# Mutational analysis of a minibinder against a DUF1214 protein

The target was a DUF1214 domain-containing protein from Bacillota, possibly a single domain of it. Its site combined helices, strands and loops, with aromatic and aliphatic side chains interspersed among charged ones.

Target sequence: MIISNSLEDVDHRLSNGWMILTGIGTYGDQFLKRALVAYMGLGANVDEEATCPRTFTDDQGNQLNGKYNYVLHFDKDQLPPVEAFWSVTMYDKDFYLVPNCIKRYAIADYTPGLEHNDDGSLDIYIQYSPPKNHKSNWLPAPDDDFNLLLRMYQPSAKILIGTYEVPGVKRVRL

Starting minibinder, 77 residues in four helices: SDKDENYRVIAIFSAGALREYVQLEGSDESAEKLADVFLKDLNDPEMLEILMKVLDKGAKEGMTSEEILEEFEREAQ

Structure prediction before any mutation:
């Protein structure tokens, strides 16, 4: 049996619970590239630069589940350093979009009415029930296990070389 | 090992990509089944190794999801 070396170049890293594939550009990629083009939502341009971390866990390593409330907090200087745009998408445990009453499947930097805090930081409220305040920043979760995909389009050098740390998802404590 | 965790992460991302592909194309039974296979075997290192072998072949040969699924079923017996 002859084993290709291209799989040996694919690796991953963790950033506060977020999984990030690396080395995929050195892998013979016709199947994955076609699937990743659909995954990235950018049409047929396979040369489009994107880095898309995925997480199943909060910053403590616990499974994300809609029975808890979470906040994804970006300090002003920790907003994803991208030239195009970023988004956070909600998926259920089977990787389907989650139907909800406001038909919101993602929050992106361009989301209308997205509210920044006075210090320029950003909170995304990830929970089953709507938050009392800042409903424009609510990303509805299922009442079940879920995972999140951060899409970073036209990522900066910090993202590409791995020095940008993705903020961990924090479970809200009362 | 690190190899087994790498394979698990690749399977996670492959399943996600297949789901997104099916959502854009409307339906594709083989792509849906292949995504289910990746998700079923995440904690089975022996099945992950077979999946990665077949995925690597599929990527290099431009195989469809149906062809990849058929090859996996053949290799898994």
């Amino acid at each position: 049996m002859i084993i290709s070396n291209s799989l040996e170049d694919v690796d991953h890293r963790l950033s506060n619970g977020w999984m990030i594939l690396t080395g995929i550009g050195t892998y013979g990629d016709q199947f994955l590239k076609r699937a990743l083009v659909a995954y990235m939502g950018l049409g047929a341009n396979v040369d489009e630069e994107a880095t898309c971390p995925r997480t199943f866990t909060d910053d403590q390593g616990n499974q994300l589940n809609g029975k808890y409330n979470y906040v994804l907090h970006f300090d002003k200087d920790q907003l994803p350093p991208v030239e195009a745009f970023w988004s956070v998408t909600m998926y259920d445990k089977d990787f389907y979009l989650v139907p909800n009453c406001i038909k919101r499947y993602a929050i992106a930097d361009y989301t209308p009415g997205l509210e920044h805090n006075d210090d320029g930081s950003l909170d995304i409220y990830i929970q089953y029930s709507p938050p009392k305040n800042h409903k424009s920043n609510w990303l509805p979760a299922p009442d079940d296990d879920f995972n999140l995909l951060l899409r970073m389009y036209q990522p900066s050098a910090k993202i590409l070389i791995g020095t940008y740390e993705v903020p961990g998802v924090k479970r809200v404590r009362l | 090992s690190d190899k087994d965790e790498n394979y698990r992460v690749i399977a996670i991302f492959s399943a996600g990509a297949l789901r997104e592909y099916v959502q854009l194309e409307g339906s594709d039974e083989s792509a849906e089944k292949l995504a289910d296979v990746f998700l079923k075997d995440l904690n089975d290192p022996e099945m992950l190794e077979i999946l990665m072998k077949v995925l690597d072949k599929g990527a290099k040969e431009g195989m469809t999801s149906e062809e990849i699924l058929e090859e996996f079923e053949r290799e898994a017996q």

All structures and effects described here were predicted, and none was measured.

Initially, binder helix 1 supplied most of the interface, running from target Asp11 and His12, across Met19, Leu21 and Arg54, to the loop carrying Phe95 and Tyr96. Each variant was made from, and compared with, the best design so far, termed the reference. All mutations were in the binder.

## 1. Positions 12, 17 and 68

Glutamine in place of Ile12, glutamate in place of Ala17 and histidine in place of Ile68 were together predicted to be strongly deleterious. In helix 1, Ile12 had rested against target Met19, Phe56 and Phe95, while Ala17 grazed target Leu36. Ile68, in helix 4, had no persistent partner on the target. The variant could not be placed reliably. A polar amide may have suited that hydrophobic patch poorly, although its effect was not isolated.

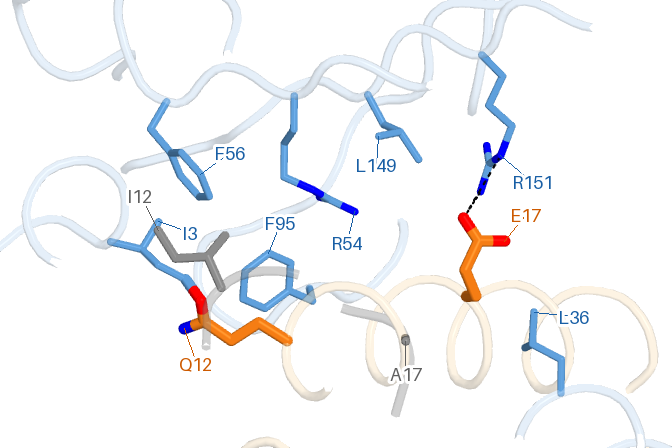
Glutamine in place of Ile12 and glutamate in place of Ala17, with old side chains gray, new ones orange, and target residues including Leu36, Phe56 and Phe95 blue. Dashes in these pictures mark polar contacts in a single prediction; the text follows the consensus of the predictions, so the two can differ.

## 2. Position 6

Serine in place of Asn6, in helix 1, was predicted to be neutral. Serine kept the hydrogen bonds to target Asp11 and His12 while giving up the packing against Asp11, suggesting that a small polar group sufficed here. The starting design remained the reference.

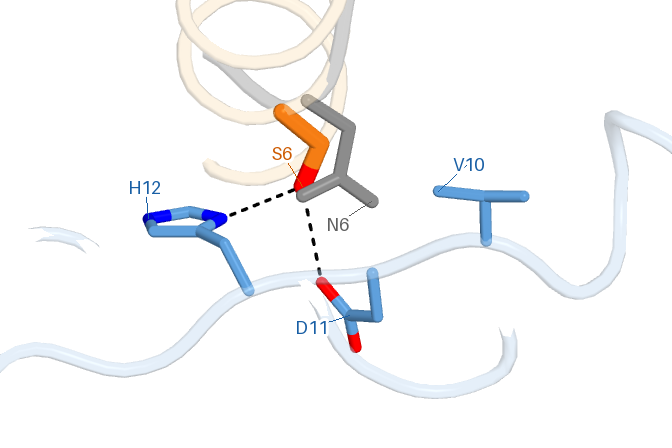
Serine in place of Asn6, with target Val10, Asp11 and His12.

## 3. Positions 17, 20 and 59

With valine in place of Ala17, isoleucine in place of Glu20 and leucine in place of Ala59, predicted affinity was far lower. Glu20, in helix 1, had formed a hydrogen bond with target Tyr91 and a salt bridge with target Arg151, neither of which an isoleucine side chain can make. Ala17 and Ala59 had only brushed target Leu36 and Phe31, respectively. No dependable complex emerged, so loss of the carboxylate remained just one plausible cause.

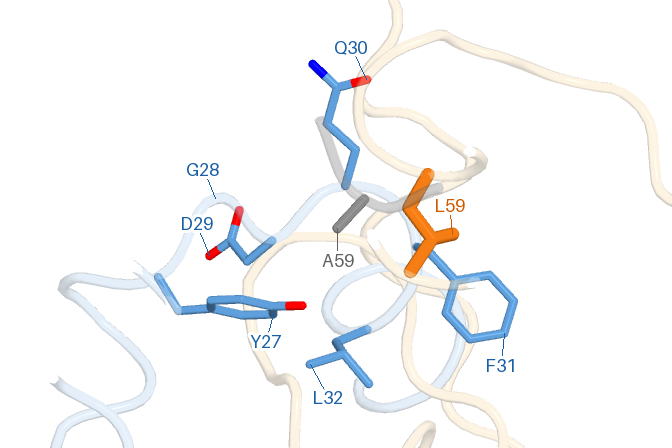
Leucine in place of Ala59, overlaid on the reference pose, with target Asp29, Phe31 and Leu32.

## 4. Positions 2, 25 and 65

A variant with asparagine in place of both Asp2 and Glu25, and valine in place of Ser65, was predicted to bind more tightly. None of the original residues had engaged the target consistently. Val65, in helix 4, now lay against target Met40; in helix 1, Asn2 grazed target Asp11 and Asn25 remained free.

The binder shifted, adding a salt bridge from Glu20 to target Lys33 and contacts from Phe13 to target Asp29 and Leu55 to target Leu7. Either the added nonpolar contact or the removal of negative charge may have contributed. This variant became the reference.

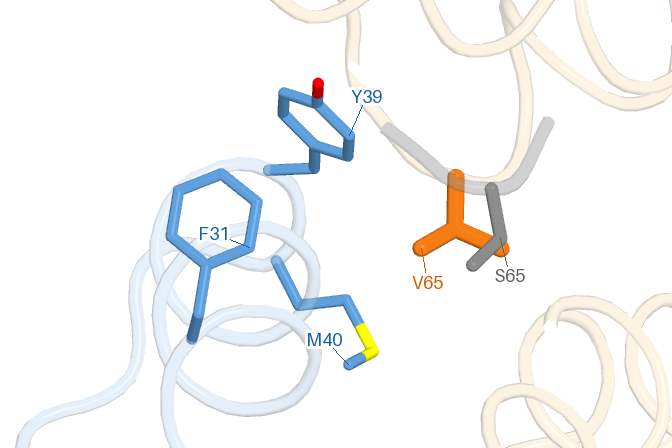
Valine in place of Ser65, with target Phe31, Tyr39 and Met40.

## 5. Position 16

Alanine in place of Gly16, in helix 1, was expected to hurt considerably. Glycine had made marginal contact with target Arg54 and Phe95, whereas alanine pressed on Phe95 and the binder moved. Glu20 gained a hydrogen bond to target Tyr91 but lost its salt bridge to Lys33, and binder Phe13 and Ala15 parted from target Asp29 and Phe95, respectively. In this arrangement, there was apparently little room for a methyl group. The reference was retained.

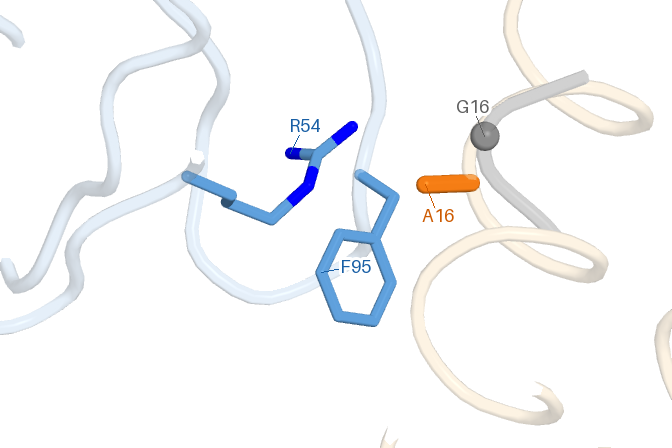
Alanine in place of Gly16, with target Arg54 and Phe95.

## 6. Positions 9, 19 and 58

Phenylalanine in place of Val9, lysine in place of Arg19 and isoleucine in place of Gly58 gave a variant predicted to bind much more weakly. In helix 1, Val9 had contacted target His12, and Arg19 had hydrogen-bonded to target Tyr96 and the Asp94 backbone. Gly58, in helix 3, had skimmed target Tyr39. Added bulk or loss of the guanidinium group could have been responsible, but the complex was too uncertain to tell.

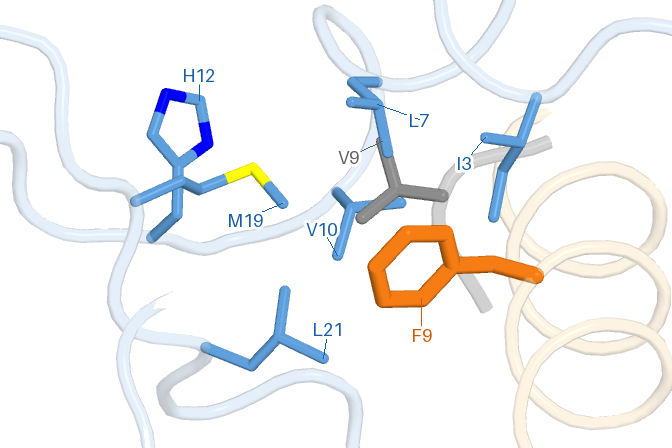
Phenylalanine in place of Val9, with target His12, Met19 and Leu21.

## 7. Positions 6, 12 and 24

With leucine in place of both Asn6 and Ile12, and threonine in place of Leu24, all in helix 1, the design was predicted to bind far worse. Leu6 touched target Val10 but lacked the hydrogen bonds to Asp11 and His12. Leu12 retained target Phe56 and Phe95 but lost Met19, and position 24 stayed unengaged. Binder Glu20 also lost its salt bridge to target Lys33. The contrast with serine in variant 2 suggested a role for hydrogen bonding at position 6, without isolating it.

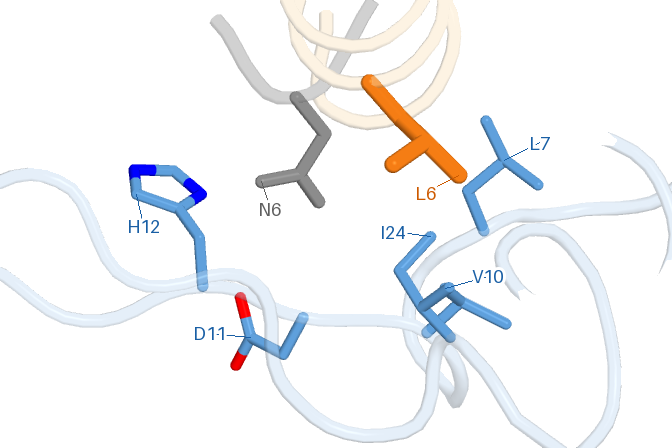
Leucine in place of Asn6, with target Val10, Asp11 and His12.

## 8. Positions 13, 16 and 21

Leucine in place of Phe13, proline in place of Gly16 and tryptophan in place of Tyr21 were predicted to be highly deleterious in combination. Phe13 had covered target Met19, Leu21, Asp29 and Arg54, Gly16 had sat near target Phe95, and Tyr21 had met target Leu42. No trustworthy binding mode remained. Proline, which lacks a backbone amide hydrogen, may have distorted the middle of helix 1.

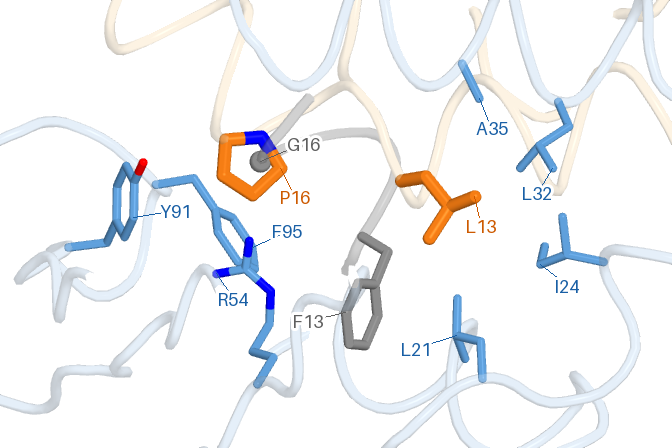
Leucine in place of Phe13 and proline in place of Gly16, with target Leu21, Arg54, Tyr91 and Phe95.

## 9. Positions 17, 18 and 32

For glutamate in place of Ala17, tyrosine in place of Leu18 and aspartate in place of Glu32, predicted affinity was much lower. Ala17 had leaned on target Lys33, Leu18 had grazed target Leu36, and Glu32, in helix 2, had hydrogen-bonded to target Tyr96. The new contacts could not be established. Larger residues might have crowded helix 1, or the shorter aspartate might have fallen short of its partner.

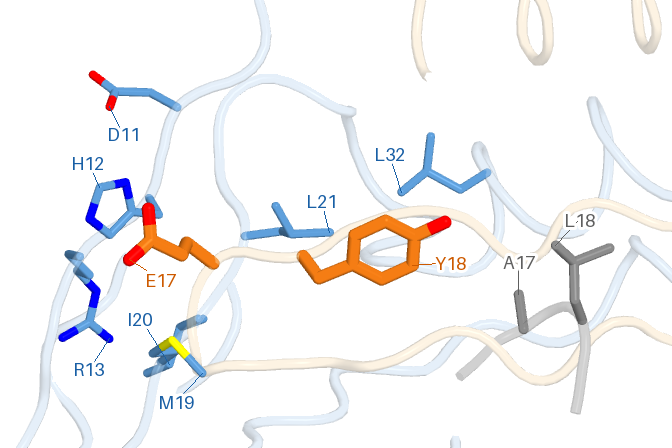
Tyrosine in place of Leu18 and glutamate in place of Ala17, overlaid on the reference pose, with target His12, Met19, Leu21 and Leu32.

## 10. Position 32

Tryptophan in place of Glu32 was expected to hurt severely. Its ring lay against target Tyr96, replacing glutamate's hydrogen bond, and the binder shifted. Gln23 gained hydrogen bonds to the target backbone at Phe95 and Leu97, but Arg19 lost its bond to target Tyr96 and Glu20 its salt bridge to target Lys33. The bulky ring seemed to disturb more than it contributed.

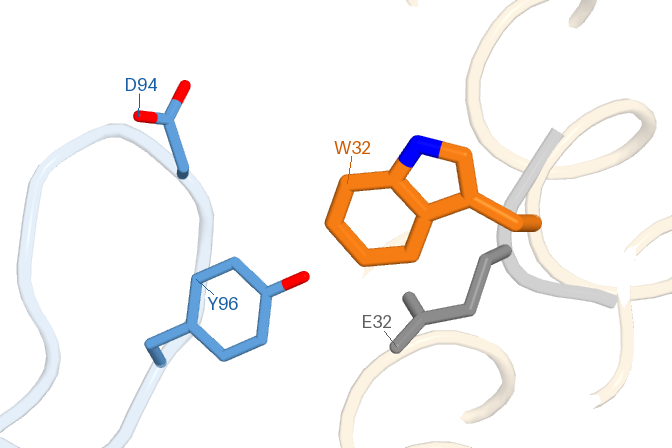
Tryptophan in place of Glu32, with target Asp94 and Tyr96.

## 11. Positions 10, 21 and 59

The variant carrying serine in place of Ile10, histidine in place of Tyr21 and proline in place of Ala59 was predicted to bind far more weakly. Ile10 had nestled against target Val10 and Leu32, Tyr21 against target Leu42, and Ala59 against target Tyr39. With no reliable placement, reduced hydrophobic contact and disruption of helix 3 by proline were both possible explanations.

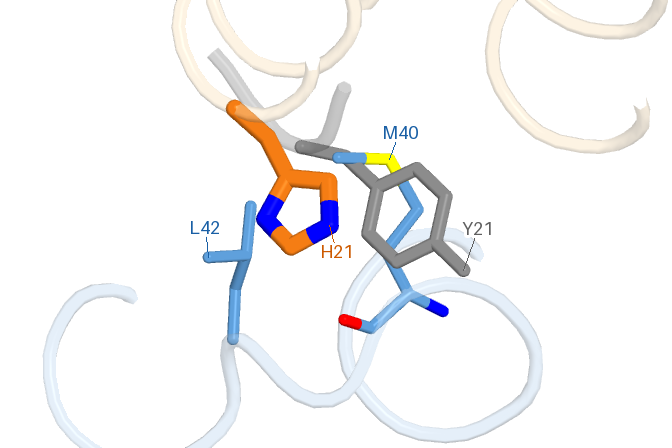
Histidine in place of Tyr21, with target Met40 and Leu42.

## 12. Positions 13, 55 and 59

Aspartate in place of Phe13, methionine in place of Leu55 and leucine in place of Ala59 were jointly predicted to be very deleterious. They removed the ring covering target Met19 and Leu21 and altered the helix 3 residues facing target Leu7 and Tyr39. The modelled complex was unreliable. Leaving the hydrophobic strand surface uncovered may have mattered, as may the extra bulk at position 59.

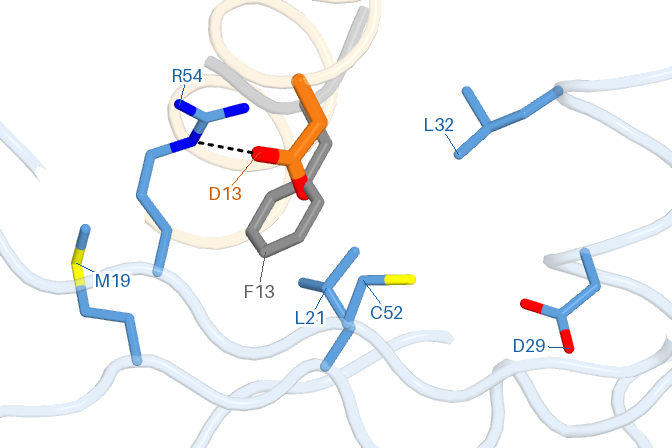
Aspartate in place of Phe13, with target Met19, Leu21, Asp29 and Arg54.

## 13. Positions 5, 9 and 13

With tyrosine in place of Glu5, glutamate in place of Val9 and leucine in place of Phe13, the design was predicted to bind much worse. Glu5 and Val9 had both contacted target His12 from helix 1, and Phe13 had covered target Met19 and Leu21. No convincing arrangement was found, perhaps because a charge was introduced beside a nonpolar patch just as its aromatic cover was removed. Variant 4 remained the reference.

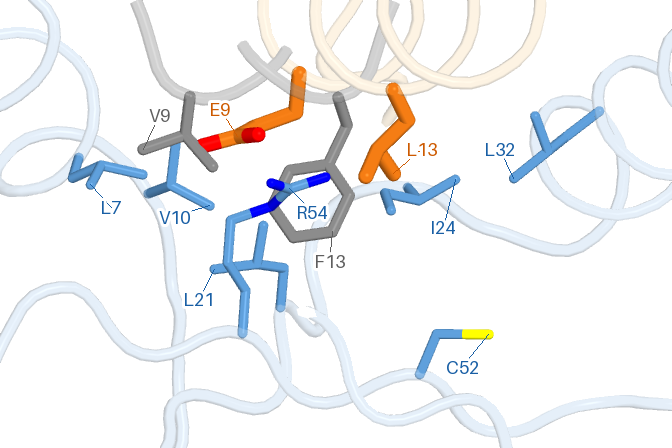
Leucine in place of Phe13 and glutamate in place of Val9, with target Val10, Leu21 and Arg54.

## 14. Positions 9, 13 and 27

Methionine in place of Val9, aspartate in place of Phe13 and proline in place of Ser27 were together predicted to be beneficial. Whereas valine had touched target His12, Met9 reached target Met19, Leu21 and Arg54, previously partners of Phe13. Asp13 formed a salt bridge with target Arg54. Loop position 27 had no lasting target contact before or after.

As the binder shifted, Ile12 exchanged target Met19 for Arg54, Tyr7 met target Leu7, and Asn6 lost its hydrogen bond to target Asp11. Methionine appeared to take over the ring's hydrophobic role, which could explain the contrast with variant 12, although no mutation was tested alone. All three were carried forward.

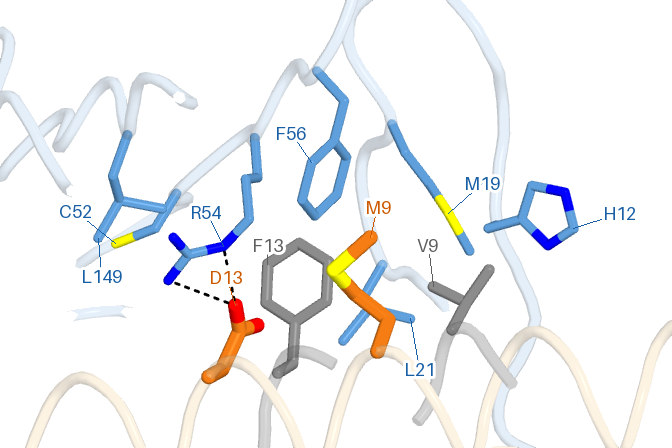
Aspartate in place of Phe13 and methionine in place of Val9, with target Met19, Leu21 and Arg54.

## 15. Position 16

With alanine in place of Gly16 in the new reference, predicted affinity was higher. Glycine had only skimmed target Tyr91 and Phe95, and alanine settled against Tyr91. In variant 5, the same methyl group had met target Phe95 and displaced the binder, so the intervening shift had probably given it a space to fill. The mutation was kept.

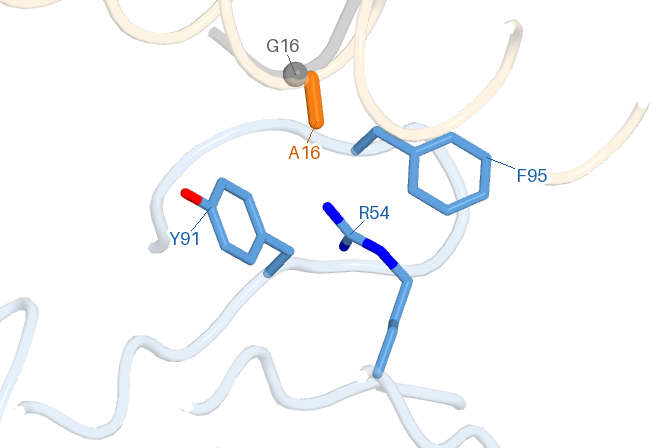
Alanine in place of Gly16, with target Arg54, Tyr91 and Phe95.

## The final design and the target's preferences

Variant 15 was the best overall and was predicted to bind far better than the starting design. It combined Asn2, Met9, Asp13, Ala16, Asn25, Pro27 and Val65.

Final sequence: SNKDENYRMIAIDSAAALREYVQLNGPDESAEKLADVFLKDLNDPEMLEILMKVLDKGAKEGMTVEEILEEFEREAQ

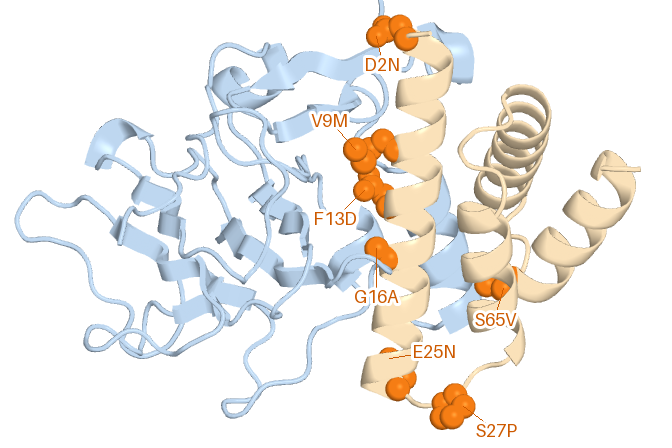
The final complex, with the target pale blue, the binder pale orange and side chains differing from the start as orange spheres.

The predictions favored an interface carried by helix 1, with polar and nonpolar groups each facing a suitable partner. Hydrogen-bonding side chains at positions 2 and 6 suited the target around Asp11 and His12. Hydrophobic residues at 9 and 12 covered target Met19, Leu21, Phe56 and Phe95, while carboxylates at 13 and 20 paired with target Arg54 and Arg151, respectively. Binder Arg19 and Gln23 hydrogen-bonded to the target loop from Asp94 to Leu97. On the flank, the small nonpolar Ala59 and Val65 met target Phe31 and Tyr39.

Two preferences depended on context: aspartate at 13 was favored only in designs that also had Met9 and Pro27, and alanine at 16 only once it faced target Tyr91. The predictions argued directly against tryptophan at 32 in the background tested. More tentatively, because the mutations came in groups, they disfavored proline within the contacting helices, polar residues at 9, 10 or 12, nonpolar residues at 6 or 20, and side chains larger than alanine at 17 or 59.